Side-chain changes in a nanobody against a Scenedesmaceae flagellar associated protein

The nanobody covered a largely nonpolar patch of a flagellar associated protein from Scenedesmaceae, made of helices rich in alanine and valine and bordered by strands and loops. All structures and binding effects described here were computed, with nothing measured.

Target sequence: MSCSPNKADKDPQLEESDFDRETARLTVRMLTARAAGVVLQNVAQVDDFKAAWLQEHFKQNPPIEGNDFLTNLLEANPVYATDPYTGAAYHINPAAIASAVLVTREALAAKLSKSITPNVQGANISIMRSHLERHTYVSGSNDYVKPSFRQYRNRRQPQQERLTQ

Starting nanobody, numbered sequentially rather than by an antibody scheme: QVKLEESGGGLVQAGGSLRLSCAASGSTFSLNAMGWFRQAPGKEREFVADIQLRFGKTYYADSVKGRFTIYRDNYKNTVYLQMNSLKPEDTAVYYCNAEDLDPVKNYWGQGTQVTVSS

Each mutant was compared with the baseline, the best design up to that point.

The first mutant, with glutamate in place of Gln52 and proline in place of Val104, ranked far lower. In CDR2, Gln52 had rested on target Ala95 and Ala96 and hydrogen-bonded to Ser99, while Val104 in CDR3 had touched target Val46. No reliable pose emerged. Proline may have distorted CDR3, but either change could have been responsible.

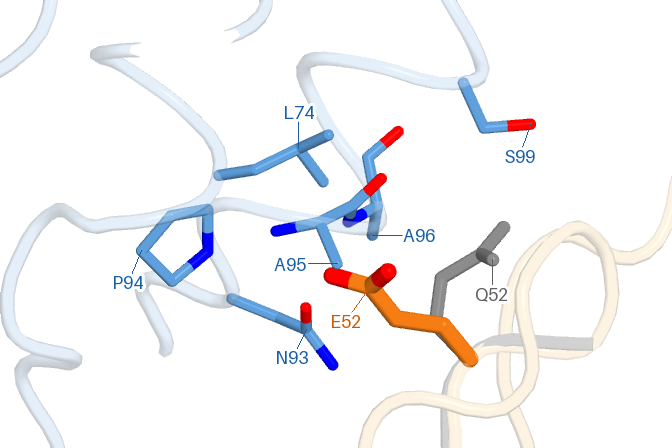
Glutamate replacing Gln52, overlaid on the baseline pose near target Ala95, Ala96 and Ser99, with the old side chain gray, the new one orange and the target blue. Each close-up shows one of several predicted models, with close polar atoms joined by dashes; the description keeps to bonds found in a majority of the models.

Valine in place of both Asn32 and Lys57 also ranked far lower. Asn32 in CDR1 had hydrogen-bonded to target Ser99 and the Ala96 backbone, and Lys57 in CDR2 had lain against target Ala95. Valine has neither the amide of one nor the reach of the other, which may explain why no binding mode settled.

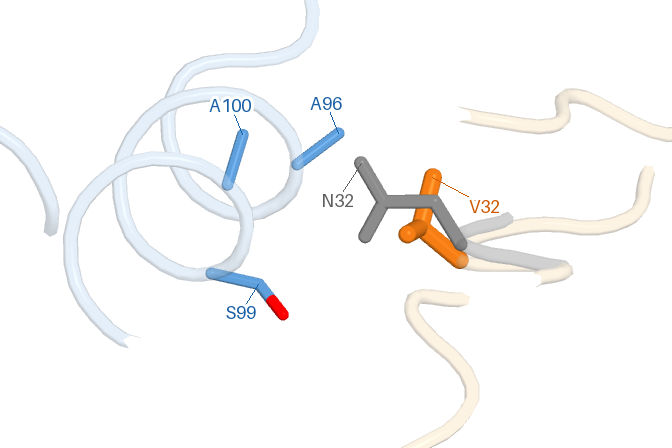
Valine replacing Asn32, overlaid on the baseline pose near target Ala96, Ser99 and Ala100.

Serine in place of Phe29, together with glutamate in place of Gln52, ranked far lower, with the placement uncertain. Phe29 had no consistent target contact, though an aromatic ring there often supports CDR1 from within.

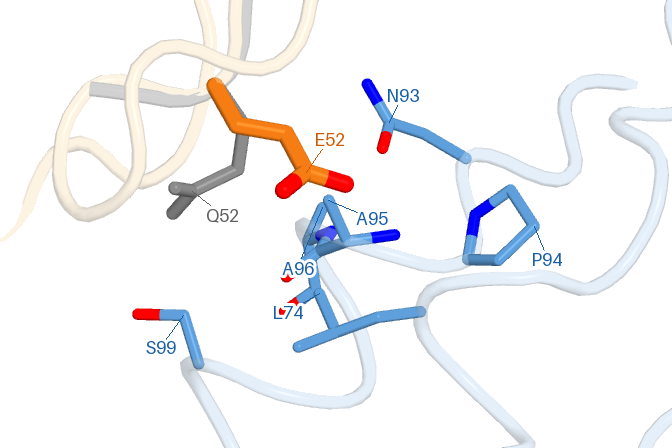
Glutamate replacing Gln52, overlaid on the baseline pose beside target Ala95, Ala96 and Ser99.

With glutamate in place of Gln52 and leucine in place of Asp102, the mutant ranked higher. Glu52 kept glutamine's contacts and also packed against target Ser99, so glutamate alone was unlikely to explain the earlier drops. In CDR3, Asp102 had made no lasting contact, whereas leucine reached target Ala100, plausibly suiting that nonpolar surface better. Binder Leu101 gained target Ile97, and binder Asn32 lost its bond to the Ala96 backbone. Both changes entered the baseline, their contributions unresolved.

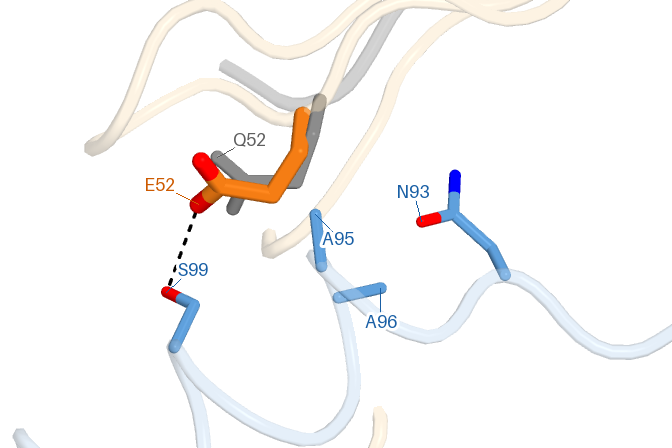
Glutamate replacing Gln52 near target Asn93, Ala95, Ala96 and Ser99.

Isoleucine in place of Leu31 and phenylalanine in place of Ile51 ranked higher and were both carried forward. Neither position, in CDR1 and CDR2 respectively, touched the target consistently before or after. Binder Leu102 gained target Val103 while binder Tyr59 lost target Tyr80. The loops may have shifted subtly, but the contacts offered no clear explanation.

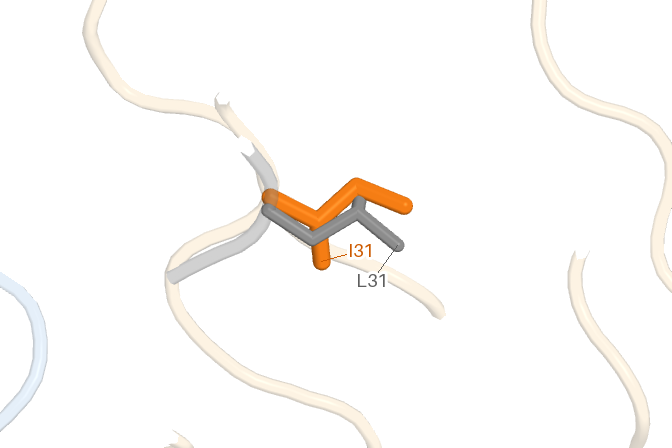
Isoleucine replacing Leu31, with no target residue near enough to draw.

Putting tryptophan in place of Phe55 and tyrosine in place of the nanobody's Leu102 gave a far lower rank. Phe55 in CDR2 had fitted against target Leu74, Ala98, Ser99 and Leu102, and tryptophan traded Ala98 for Ala95. The tyrosine left target Ala100 and Val103 and only grazed Asn42, while binder Glu52 lost its packing on Ser99. The larger rings probably fitted the helix less well.

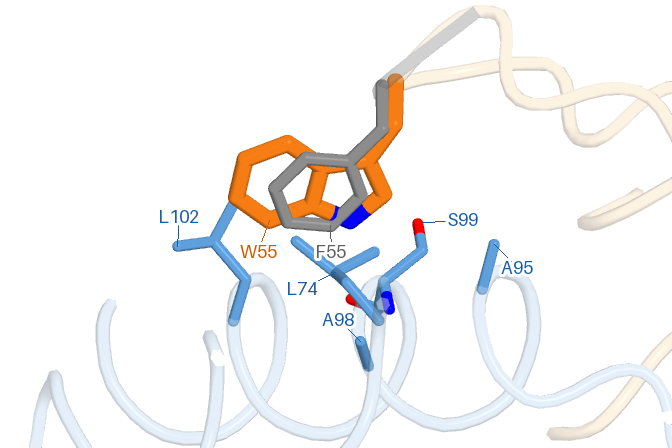
Tryptophan replacing Phe55 among target Leu74, Ala95, Ala98, Ser99 and Leu102.

Tyrosine in place of Arg54, combined with leucine in place of Phe55, ranked far lower. The tyrosine, also in CDR2, gave up arginine's hydrogen bond to target Ser99, formed one to Glu106 and added packing on the target's Leu102. The smaller Leu55 missed target Ala98, and binder Leu102 moved from target Ala100 and Val103 to Val39 and Asn42. The new contacts apparently did not make up for those lost along the central helix.

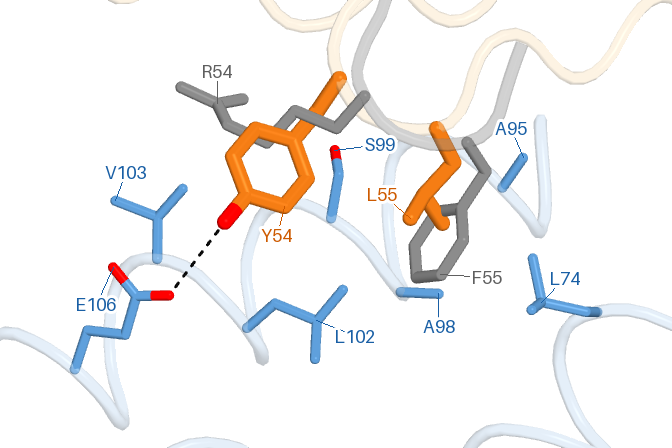
Tyrosine replacing Arg54 and leucine replacing Phe55 near target Leu74, Ala98, Ser99, Leu102 and Glu106.

Next came glutamine in place of Asp50 and tryptophan in place of Lys57, which ranked far lower and could not be placed reliably. Asp50 in CDR2 had hydrogen-bonded to target Tyr80 and Asn93, and Lys57 by now bonded to the target's Leu74 backbone. Longer or bulkier side chains may have upset those polar links.

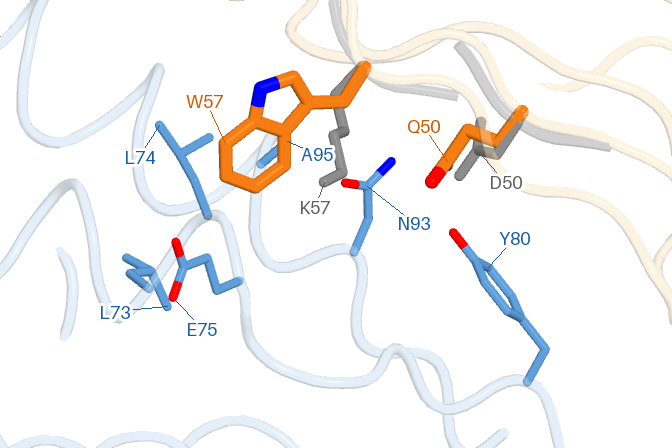
Glutamine replacing Asp50 and tryptophan replacing Lys57, overlaid on the baseline pose near target Leu74, Tyr80, Asn93 and Ala95.

A mutant with phenylalanine in place of Tyr59 and lysine in place of Val104 ranked far lower, its position unresolved. Tyr59 in CDR2 had lain across target Pro78, Asn93, Pro94 and Ala95, hydrogen-bonding to the Ala95 backbone. Phenylalanine lacks the hydroxyl, and lysine brought charge where valine had met target Val43 and Val46. Either could have been costly.

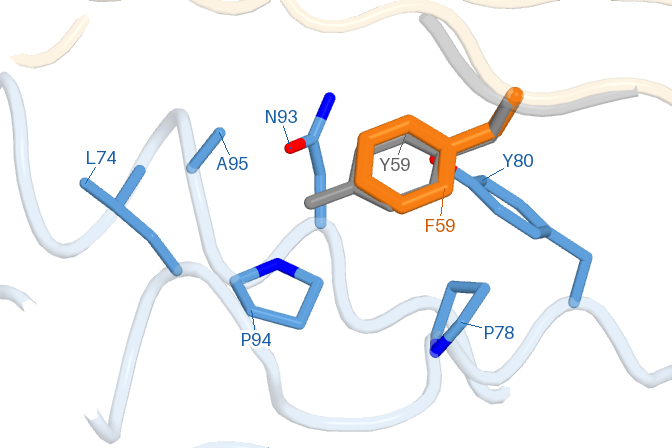
Phenylalanine replacing Tyr59, overlaid on the baseline pose near target Pro78, Asn93, Pro94 and Ala95.

Serine in place of Asn32 and asparagine in place of Phe55 ranked far lower too, without a dependable pose. Asn32 had retained only its packing on target Ala96. Asparagine at 55 put a small polar group where a ring had met the target's leucines, probably a poor match.

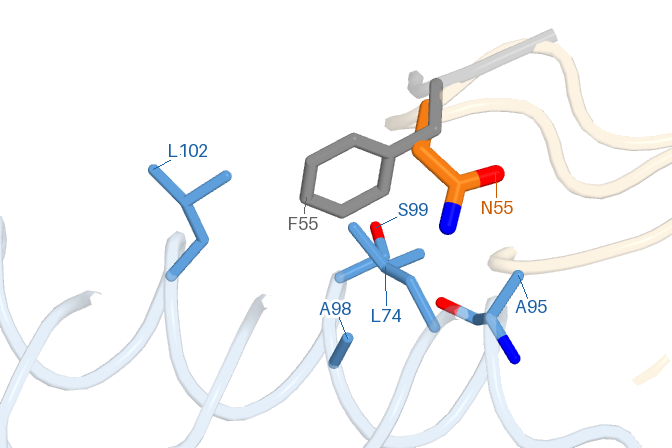
Asparagine replacing Phe55, overlaid on the baseline pose near target Leu74, Ala98, Ser99 and Leu102.

Leucine in place of Asp50 and alanine in place of Val104 produced a far lower rank and no trustworthy complex. Leucine cannot accept hydrogen bonds from target Tyr80 and Asn93, and alanine offers less surface to target Val43 and Val46.

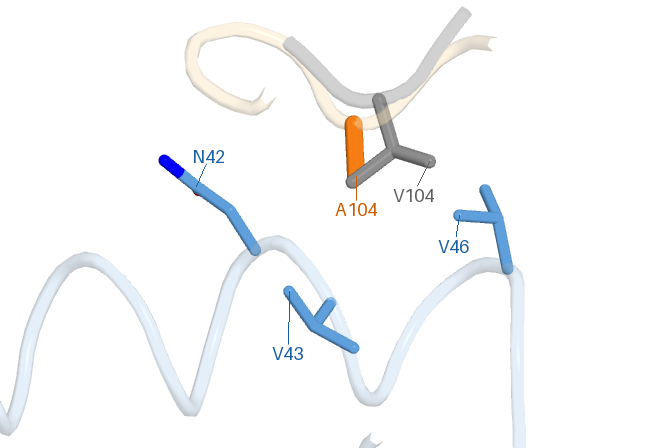
Alanine replacing Val104 near target Asn42, Val43 and Val46.

With isoleucine back in place of Phe51 and asparagine in place of binder Leu102, the mutant ranked lower. Position 51 still made no regular contact. The asparagine exchanged packing on target Ala100 and Val103 for hydrogen bonds to Asn42 and Thr104, while binder Asn32 picked up Ala100 and binder Val104 picked up Asn42. Nonpolar packing may have been worth more, although the reversion could also have contributed.

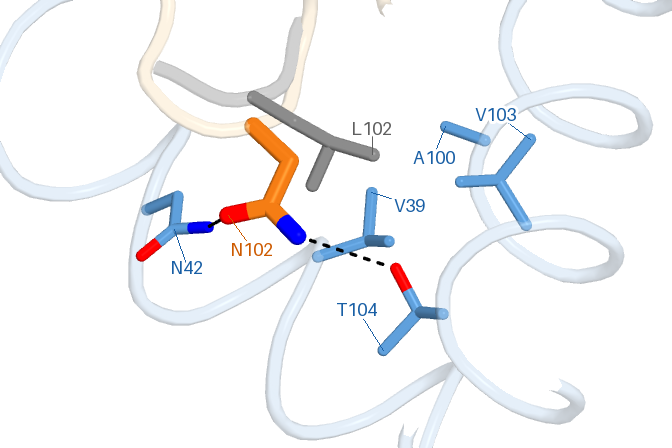
Asparagine replacing binder Leu102 among target Val39, Asn42, Ala100, Val103 and Thr104.

Aspartate in place of Arg54 and proline in place of Glu99 ranked far lower, leaving the docking uncertain. Aspartate reversed the charge and shortened a side chain that had reached target Ser99 and Val103. Proline removed the carboxylate through which CDR3 had formed a salt bridge with target Lys50.

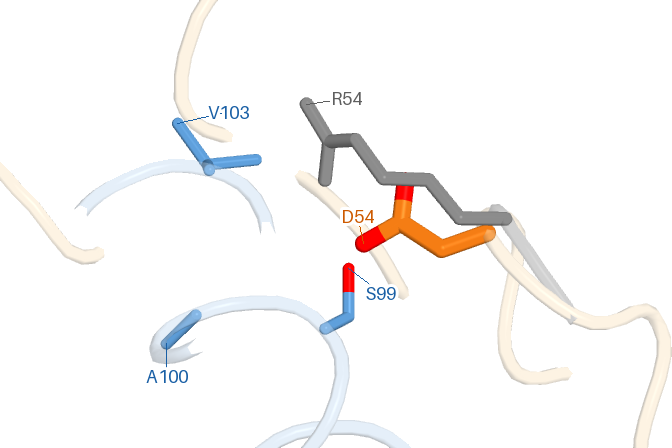
Aspartate replacing Arg54, overlaid on the baseline pose near target Ser99, Ala100 and Val103.

The combination of tryptophan in place of Tyr59 and phenylalanine in place of Leu101 ranked far lower. Tryptophan lost target Pro94 and the bond to the Ala95 backbone. Phenylalanine kept leucine's contacts with target Lys50, Ala96, Ile97 and Ala100 and added Val43. However, binder Glu52 no longer packed on Ser99, nor binder Leu102 on Ala100, suggesting that extra bulk displaced neighbouring side chains.

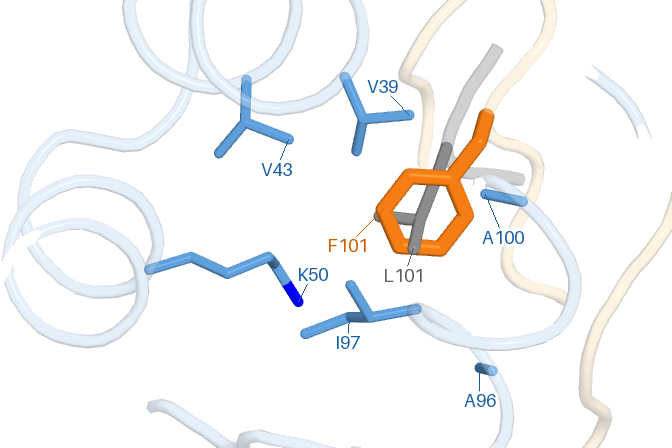
Phenylalanine replacing Leu101 among target Val43, Lys50, Ala96, Ile97 and Ala100.

Phenylalanine in place of Asp50 and valine in place of Phe55 ranked far lower, with no convincing pose. A ring could not supply the bonds to target Tyr80 and Asn93, and valine was probably too short to span target Leu74, Ala98 and Leu102.

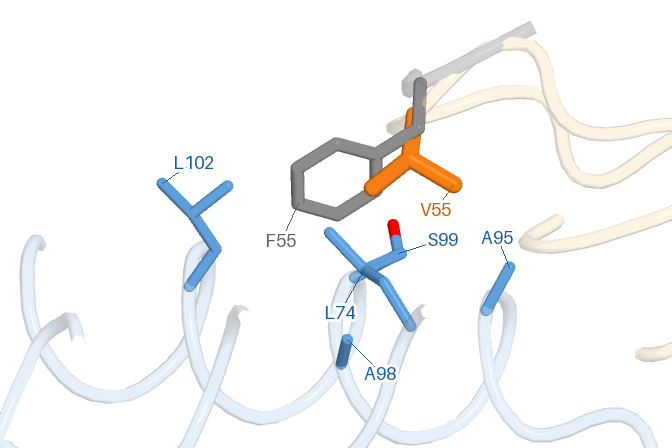
Valine replacing Phe55, overlaid on the baseline pose near target Leu74, Ala98, Ser99 and Leu102.

The best design was the fifth mutant, carrying Ile31, Phe51, Glu52 and Leu102. It ranked far higher than the start, and its interface was predicted with confidence.

Final sequence: QVKLEESGGGLVQAGGSLRLSCAASGSTFSINAMGWFRQAPGKEREFVADFELRFGKTYYADSVKGRFTIYRDNYKNTVYLQMNSLKPEDTAVYYCNAEDLLPVKNYWGQGTQVTVSS

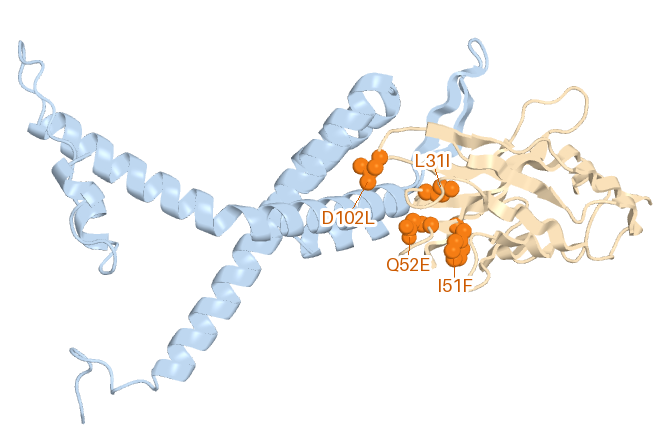
The final complex, with the target pale blue, the nanobody pale orange and the changed side chains as orange spheres.

Because changes came in pairs, preferences at single positions remained inferences. The predictions favored nonpolar coverage of the target helix from Ala95 to Val103, through the binder's Phe55, Leu101 and Leu102, with binder Val104 against target Val43 and Val46. They also favored keeping the binder's polar links: Asp50 to target Tyr80 and Asn93, Glu52 and Arg54 to target Ser99, Lys57 and Tyr59 to the target backbone, and Glu99 to target Lys50. Away from the interface, the favored design kept Phe29 and gained Ile31 and Phe51. The modelled results argued against larger rings at binder positions 59, 101 and 102, either larger or smaller side chains at 55, proline in CDR3, and giving up the short acidic side chain at 50.